# Nanobody replacements against an Austropuccinia psidii gag domain protein

The target is a retrotransposon gag domain-containing protein from Austropuccinia psidii MF-1, the myrtle rust fungus. The sequence used here may be just one domain of it.

Target sequence: MGQALLKEVPKPKEWPDFSGEGEYDHMEFIRGIEIIKDDFELPERLVTARFNTFFSRLAHRWYIKLRQAHGHQSWTWWKKQIINKWENDA

The binder is a 125-residue nanobody (VHH), starting from this sequence: QVQLQESGGGTVQPGGSLKLSCSAAPEIASSIKTVGWFRQAPGQEREFVAGISPRLGTTYYADSVKGRFTISRDNAMNAVYLQMNSVKAEDTAVYYCAAVPKYVVYTRASQYDYWGQGTQVTVSS

In silico complex, binder last:
């Protein structure tokens, strides 16, 4: 039975979001995810499971393609993909 | 309508210290998550200074103030502070408290939803 108590998790509106379009900062997005992960002591799987709701527009289509191609991956892996994809947008 | 209120501004000598405070109106206090400090010198855009997350108090600082300024949070008093040490003439500005209902420390003023009226800090001999 070992159902762990649900930890307090921020509401969807309280997470950062990222579209990959217009005025954005992918490093701010990453920092926001890391703040939530650390502050609420969330396991990586809860963070990565919510990615579909964090990405919109261009970033969402990109996310879907990578998810289909590579399956479940760690936050560290996803962080590298985000940085690589938007590295020269500064 | 003032949603956030700063206090503690004033005149301080170079190398001195000053502590700013930010409090939220009761009706928004439970809604805000991340609090940041911005500053604006005459003729300049509002510049990010420091930000703090609500729970464990993860902080982020602009490079120009790292090591000199400290942001902190007192959840019991529902207040956020900016301790300014080793102040320089370039720190002269109106300081604004800002907040957002998200767990992310944004560095652009346009991303913050709630603002105070500002408090003047003047560094002079």
């Amino acid at each position: 039975m070992g159902q762990a108590l649900l930890k307090e998790v921020p509401k969807p509106k309280e997470w950062p979001d990222f579209s990959g379009e217009g005025e954005y900062d992918h490093m701010e997005f990453i920092r926001g995810i890391e703040i939530i992960k650390d502050d609420f002591e969330l396991p990586e799987r809860l963070v990565t499971a919510r990615f579909n709701t964090f990405f919109s527009r261009l970033a969402h289509r990109w996310y879907i393609k990578l998810r289909q191609a590579h399956g479940h991956q760690s936050w560290t892996w996803w962080k590298k993909q985000i940085i690589n994809k938007w590295e020269n947008d500064a | 309508q003032v949603q956030l209120q700063e206090s503690g501004g004033g005149t301080v000598q170079p190398g001195g210290s000053l502590k700013l405070s930010c409090s939220a109106a009761p009706e928004i206090a439970s809604s805000i998550k991340t609090v940041g400090w911005f500053r604006q010198a005459p003729g300049q855009e509002r510049e990010f200074v420091a930000g703090i997350s609500p729970r464990l108090g993860t902080t982020y600082y602009a490079d120009s103030v790292k090591g000199r300024f400290t942001i902190s949070r007192d959840n019991a008093m529902n207040a956020v502070y900016l301790q300014m040490n080793s102040v320089k003439a370039e720190d002269t500005a109106v300081y604004y408290c800002a907040a957002v209902p998200k767990y992310v420390v944004y560095t652009r003023a346009s991303q913050y939803d709630y603002w105070g009226q500002g408090t003047q800090v003047t560094v002079s001999s």

Numbering runs sequentially along each chain, with no antibody scheme. The site on the target combines helical residues (K13, E14, E28, R31, G32, I35, I36, D39, F40) with loop residues (E8, P10, W15, P16, D17, E23, Y24), so it mixes many acidic side chains with some nonpolar ones.

All structures and binding effects here are computed, not observed. Every replacement is in the binder, and each variant is compared with the reference, meaning the best design up to that point.

## T58Y and T107S

The sequence containing T58Y and T107S is predicted to bind much more tightly than the starting design. In CDR2, T58 rests against the target's I35. Tyrosine keeps that contact and reaches farther, hydrogen bonding to the target's D38. In CDR3, S107 retains threonine's backbone and side-chain hydrogen bonds to the target's E28. The visible gain is around position 58, but neither replacement is tested alone, so the credit is shared. Both enter the reference.

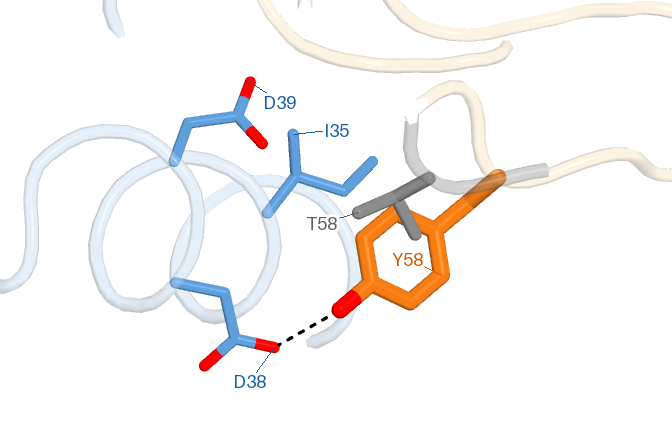
T58Y near the target's I35, D38 and D39, with the old side chain gray, the new one orange and target residues blue. Dashes in these pictures mark polar contacts in a single prediction; only those that persist from model to model count as bonds in the text.

## S110G

If the binder takes on S110G, its engagement with the target will likely be severely impaired. S110 in CDR3 hydrogen bonds to the target's E23. Glycine has no hydroxyl to offer and makes the backbone more flexible. Either could matter, but the variant's placement on the target is too uncertain to read its contacts. S110 stays.

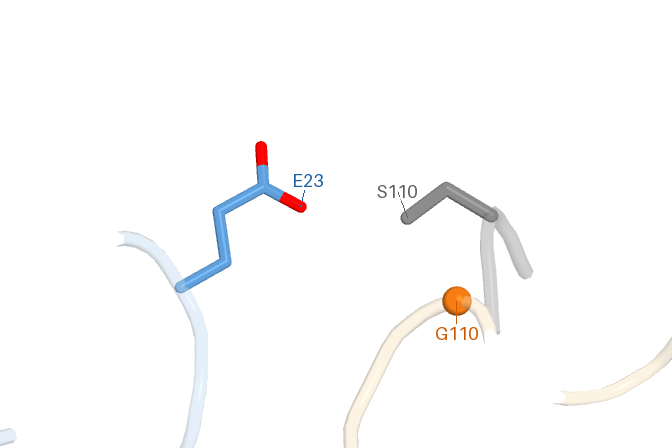
S110G near the target's E23, with the variant laid onto the earlier design's pose.

## R55H

Consider R55H, which is expected to worsen binding. R55 in CDR2 forms a salt bridge with the target's E8, hydrogen bonds to the backbone of D39, and lies against D39 and F40. Histidine keeps the packing but neither polar interaction, probably because it is shorter and mostly uncharged. R55 stays.

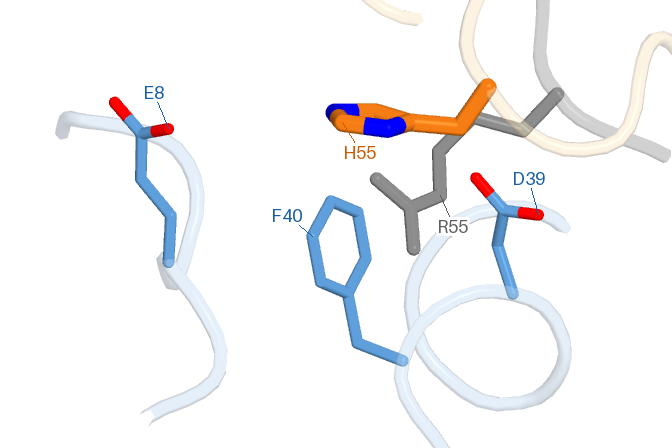
R55H beside the target's E8, D39 and F40.

## S53L

Predicted affinity improves after S53L. Both side chains at this CDR2 position touch the target's I35, but leucine offers more nonpolar surface, a plausible advantage against isoleucine. The neighbors adjust too: the binder's L56 trades contact with D38 for F40, and R55 lets go of D39. L53 joins the reference.

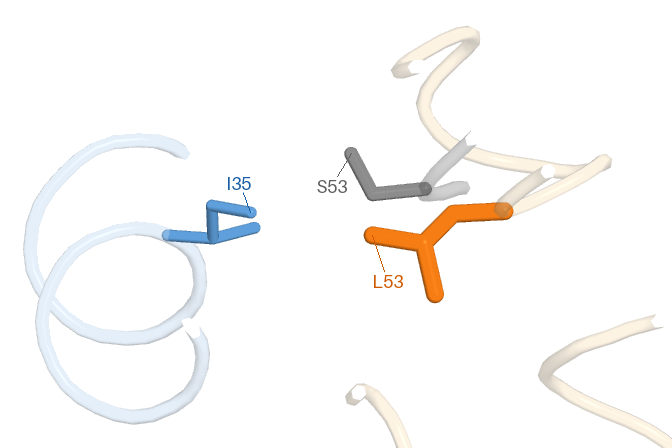
S53L next to the target's I35.

## L53E

Computed against the new reference, L53E is strongly negative for binding. Glutamate still reaches the target's I35, but it brings a negative charge close to D39, and the binder's L56 loses F40. Repulsion and a poorer match to I35 probably outweigh the salt bridge that R55 gains with D39. L53 stays.

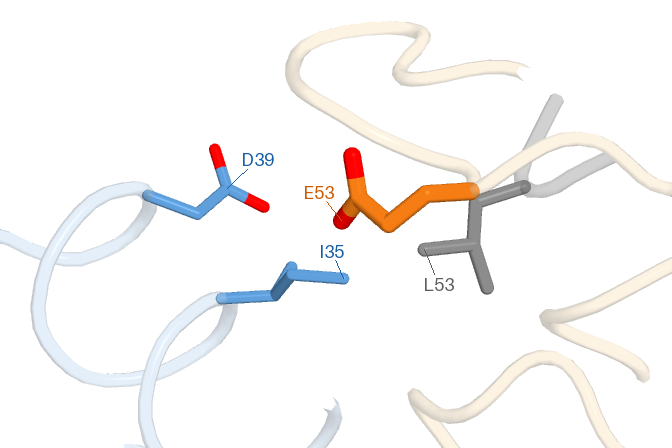
L53E near the target's I35 and D39.

## V104L

The V104L sequence is predicted to bind much more loosely. V104 in CDR3 nestles against the target's P16, E28 and G32, whereas leucine only grazes P16. The binder's K102 also loses its hydrogen bond to the backbone of W15. A larger side chain making less contact suggests that it does not fit and displaces the loop. The replacement is dropped.

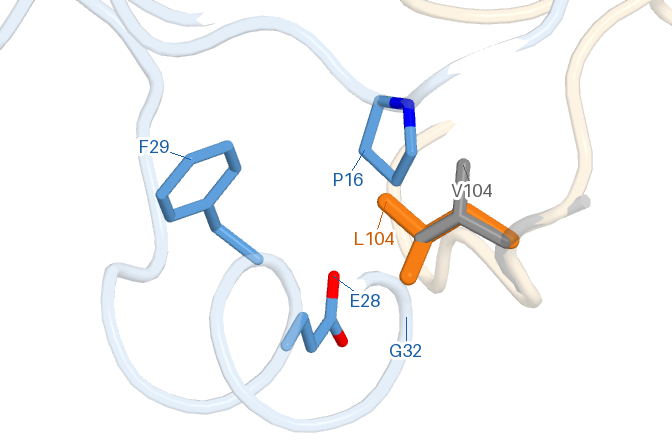
V104L among the target's P16, E28, F29 and G32.

## Y58R and Y106L

With Y58R and Y106L, engagement will likely be greatly weakened. In this reference, Y58 touches the target's I35 and hydrogen bonds to D39. Arginine keeps both partners and makes a salt bridge with D39. Y106 in CDR3 brushes P16, D17 and E28, while leucine brushes only E28. The binder's R55 also comes away from F40. The blame cannot be divided, but a new salt bridge evidently does not guarantee a gain. Neither replacement is kept.

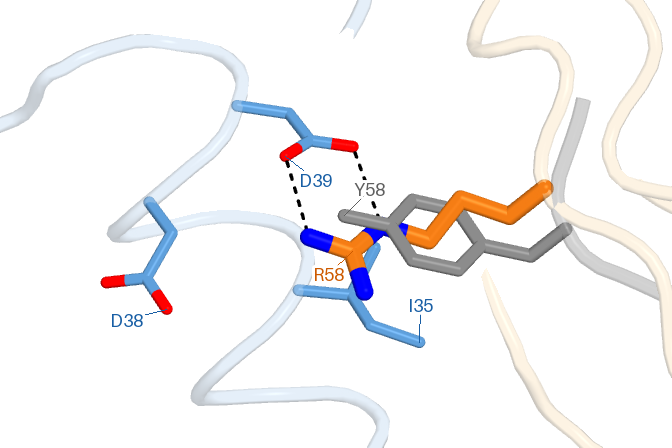
Y58R near the target's I35, D38 and D39.

## L56Y and R108N

Consider L56Y with R108N, a pair expected to worsen binding sharply. L56 touches the target's D39 and F40, and tyrosine keeps only D39. R108 in CDR3 holds the target's E23 through a salt bridge and a hydrogen bond to its backbone, while the shorter, neutral asparagine merely touches it. Either loss could explain the result, and both replacements are discarded.

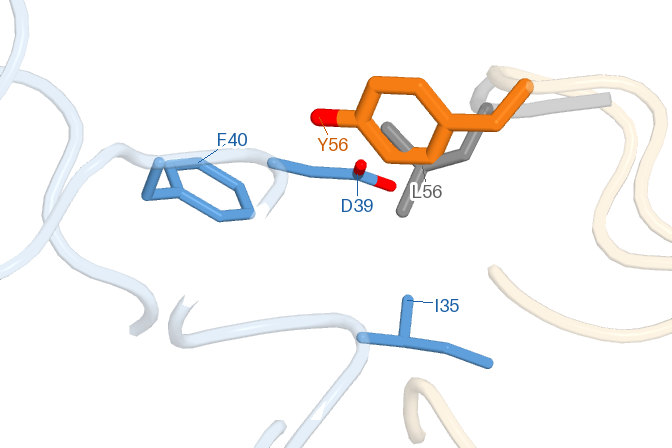
L56Y beside the target's I35, D39 and F40.

## L56M and Y106G

Predicted affinity after L56M and Y106G is about unchanged. Flexible methionine keeps the target's D39 and exchanges F40 for I35 and I36, so it still finds nonpolar partners. Glycine gives up Y106's faint contacts with P16 and D17. Elsewhere in the binder, R55 gains a salt bridge with D39 and R108 meets Y24, while K102 loses its bond to W15. The replacements may each be harmless or may cancel, and the reference stands.

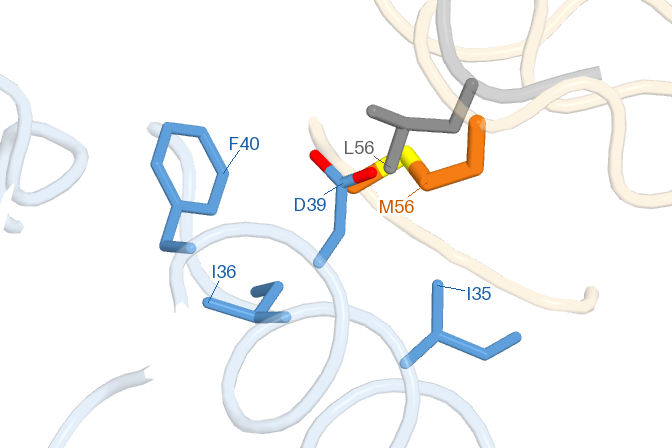
L56M among the target's I35, I36, D39 and F40.

## V104T and V105P

The computed effect of V104T with V105P is negative for binding. Threonine is about valine's size but more polar, and it keeps the target's P16 and E28 while losing G32. V105 only skims E28, whereas proline settles against R31 and I35. Proline also restricts the backbone, which may offset those new contacts, though the two effects cannot be separated. Neither is carried forward.

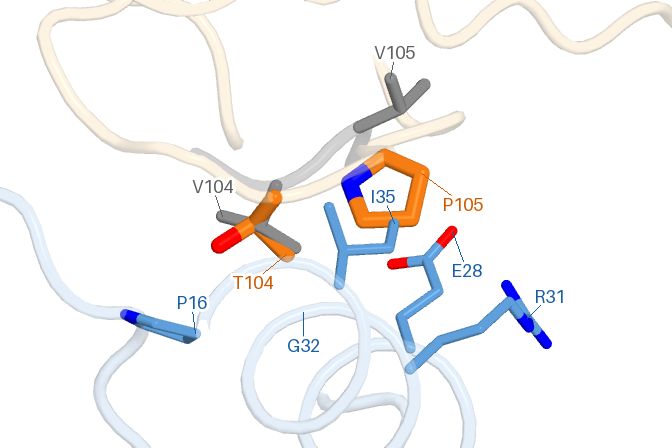
V104T and V105P near the target's P16, E28, R31, G32 and I35.

## K33R and V105L

The sequence containing K33R and V105L is predicted to bind more loosely. In CDR1, arginine preserves K33's salt bridge with the target's E14 but not its close packing. Leucine at 105 reaches R31 and I35, while the binder's R55 loses F40. Again, extra contact at 105 comes in a variant that fares worse, although its companion replacement could be responsible. Both are dropped.

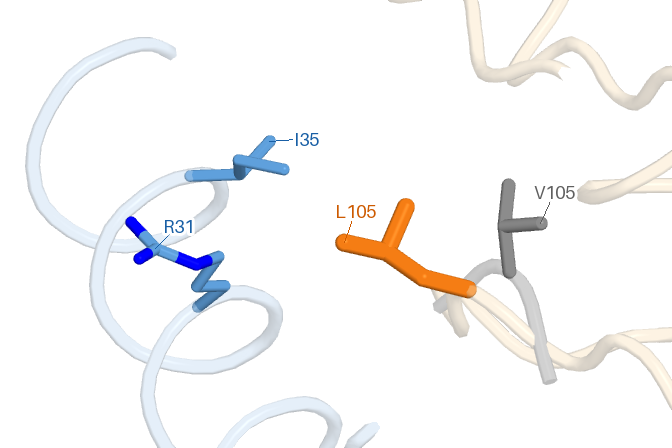
V105L against the target's R31 and I35.

## L53A

If the binder takes on L53A, engagement will likely fall steeply. Leucine leans on the target's I35, while alanine makes no consistent contact with the target. Together with the serine and glutamate results, this suggests that position 53 needs both nonpolar character and enough reach. L53 stays.

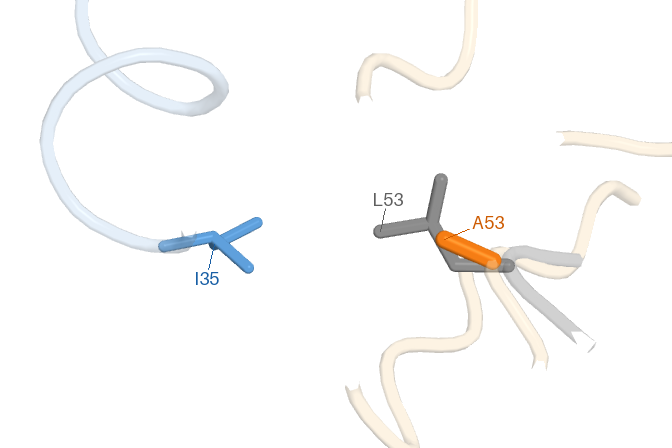
L53A next to the target's I35.

## V104G

Consider V104G, which is expected to improve binding. Glycine gives up valine's packing against the target's P16, E28 and G32, and only lightly touches P16, Y24 and G32. The gains appear next door: the binder's V105 backbone now hydrogen bonds to Y24, and Y106 rests against that same residue. Removing the side chain probably lets the loop settle differently, which fits leucine's poor showing here. G104 joins the reference.

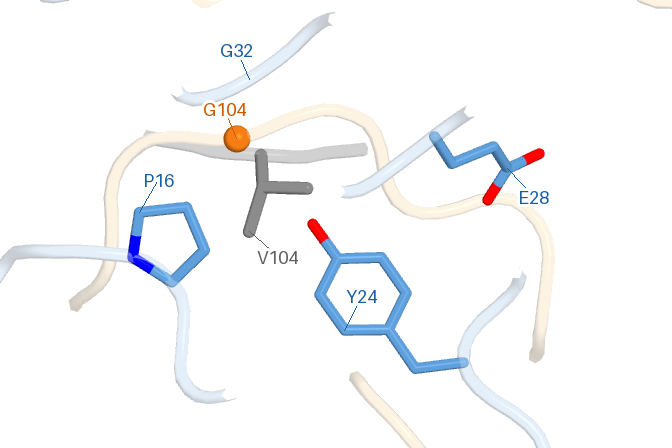
V104G among the target's P16, Y24, E28 and G32.

## P101R

Predicted affinity is reduced after P101R. Proline and arginine alike make only glancing contact with the target's K13 and E14, so the new charge finds no salt bridge. Farther along CDR3, V105 and Y106 both lose the target's Y24. Proline's rigidity may therefore help hold the loop in shape. P101 stays.

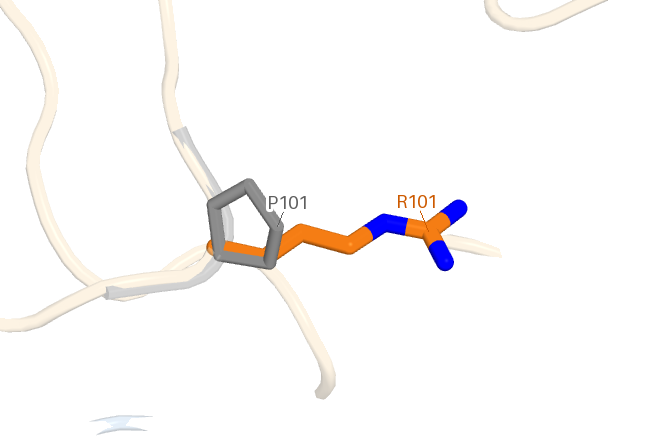
P101R, with no target residue close enough to be drawn.

## Y106L

On its own, Y106L computes as negative for binding. Y106 now lies against the target's Y24, whereas leucine just brushes E28. Hydrogen bonds disappear along the binder's CDR3, from K102 to W15, from V105 to Y24 and from the S107 backbone to E28, though K102 gains a salt bridge with D17. Tyrosine seems to support the loop's arrangement now that G104 is present, and it stays.

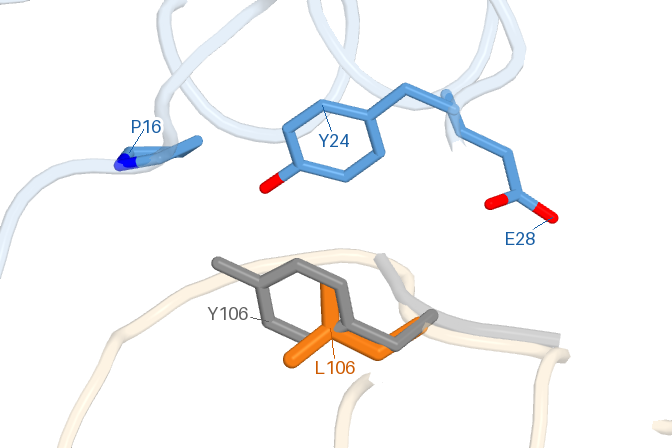
Y106L near the target's P16, Y24 and E28.

## V105N

The V105N sequence is predicted to bind far more loosely. In this reference, V105 sits against the target's E28 and R31, and its backbone bonds to Y24. Asparagine keeps only R31, and the binder's Y106 also leaves Y24. New salt bridges from K102 to D17 and from R108 to E28 do not compensate. Valine's compact, branched shape probably suits this part of the loop better, so it is retained.

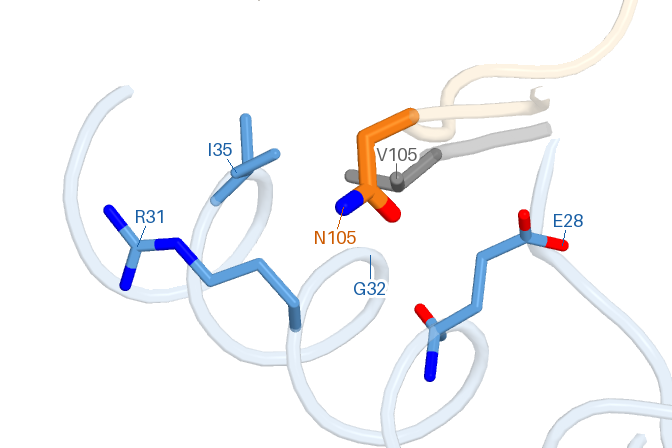
V105N near the target's E28, R31, G32 and I35.

## Y58F

With Y58F, engagement will likely be impaired. Y58 here touches the target's R31 and I35, while phenylalanine touches only I35. CDR3 shifts as well: V105 and Y106 lose Y24, R108 picks up Y24 and E28, and Q111 bonds to E28. The hydroxyl appears to matter, but it has no hydrogen bond to the target in this reference, so the contacts do not fully explain why. Y58 stays.

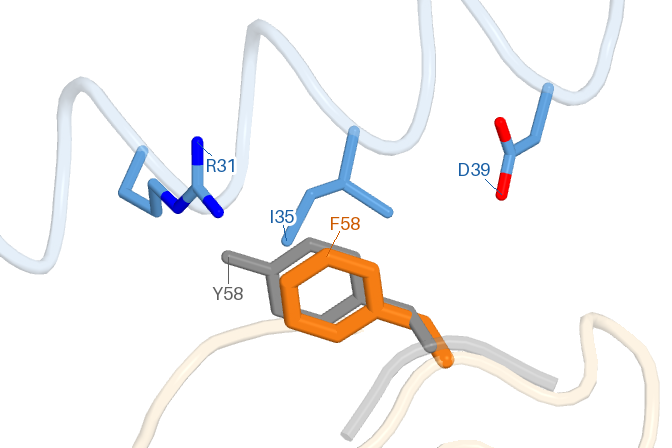
Y58F beside the target's R31, I35 and D39.

## Y106F

Consider Y106F, which is expected to worsen binding greatly. Phenylalanine leaves the target's Y24 and lies against E28, R31, G32 and I35. Meanwhile the binder's V105 loses Y24, E28 and R31, and K102 gains a salt bridge with D17. Without its hydroxyl, the ring may prefer the helix surface and crowd out V105, so its broader contact comes at the loop's expense. Y106 stays.

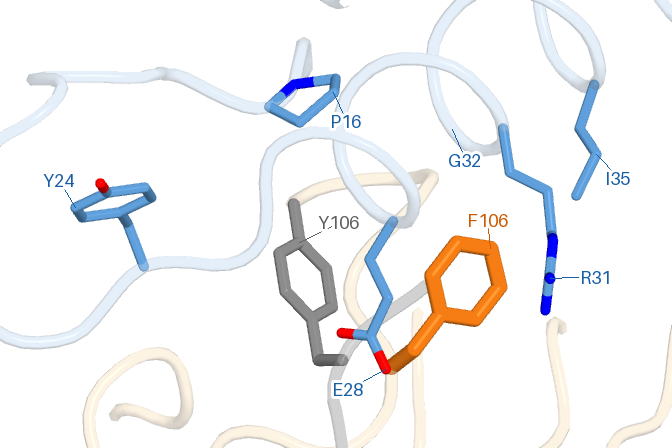
Y106F among the target's P16, Y24, E28, R31, G32 and I35.

## S107I

Predicted affinity drops after S107I. Serine hydrogen bonds to the target's E28 through both backbone and side chain, while isoleucine is bulkier, lacks a hydroxyl and hardly meets E28. The binder's V105 loses Y24 and E28, and a new salt bridge from R108 to E28 does not make up the difference. A small hydroxyl side chain seems the better partner for this carboxylate, so S107 stays.

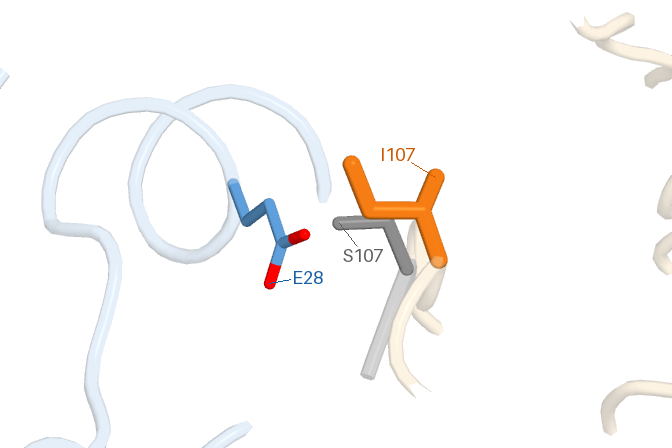
S107I next to the target's E28.

## The resulting design

The best design overall carries S53L, T58Y, V104G and T107S. It is predicted to bind much better than the starting nanobody, and its interface is modelled with confidence.

Final sequence: QVQLQESGGGTVQPGGSLKLSCSAAPEIASSIKTVGWFRQAPGQEREFVAGILPRLGYTYYADSVKGRFTISRDNAMNAVYLQMNSVKAEDTAVYYCAAVPKYGVYSRASQYDYWGQGTQVTVSS

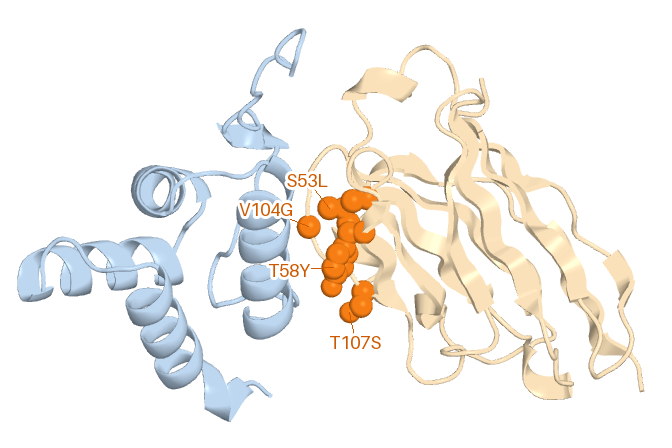
The whole final complex, with the target pale blue, the binder pale orange and the side chains that differ from the start as orange spheres.

## What this target wants from a binder

Around the target's I35 and F40, the predictions favor substantial nonpolar side chains from CDR2: leucine at 53, leucine or possibly methionine at 56, and tyrosine at 58, which also reaches R31.

For the acidic residues, they favor well-placed positive charges and hydroxyls. The binder's R55 pairs with E8, K33 with E14, S107 with E28 and S110 with E23. K102 bonds to the backbone of K13 and W15, while Y103 contacts P10, E14, I36 and F40. These two are never replaced, so their importance is inferred from contacts alone.

In CDR3, the predictions favor a particular loop shape, with proline at 101, glycine at 104, and valine and tyrosine at 105 and 106 engaging the target's Y24.

They disfavor a short or acidic side chain at 53, bulk at 104, and loss of the hydroxyl at 58, 107 or 110, or at 106 once G104 is in place. Be wary of any extra salt bridge or packing that costs the loop its hold on Y24, since every variant that loses that hold is predicted to bind worse.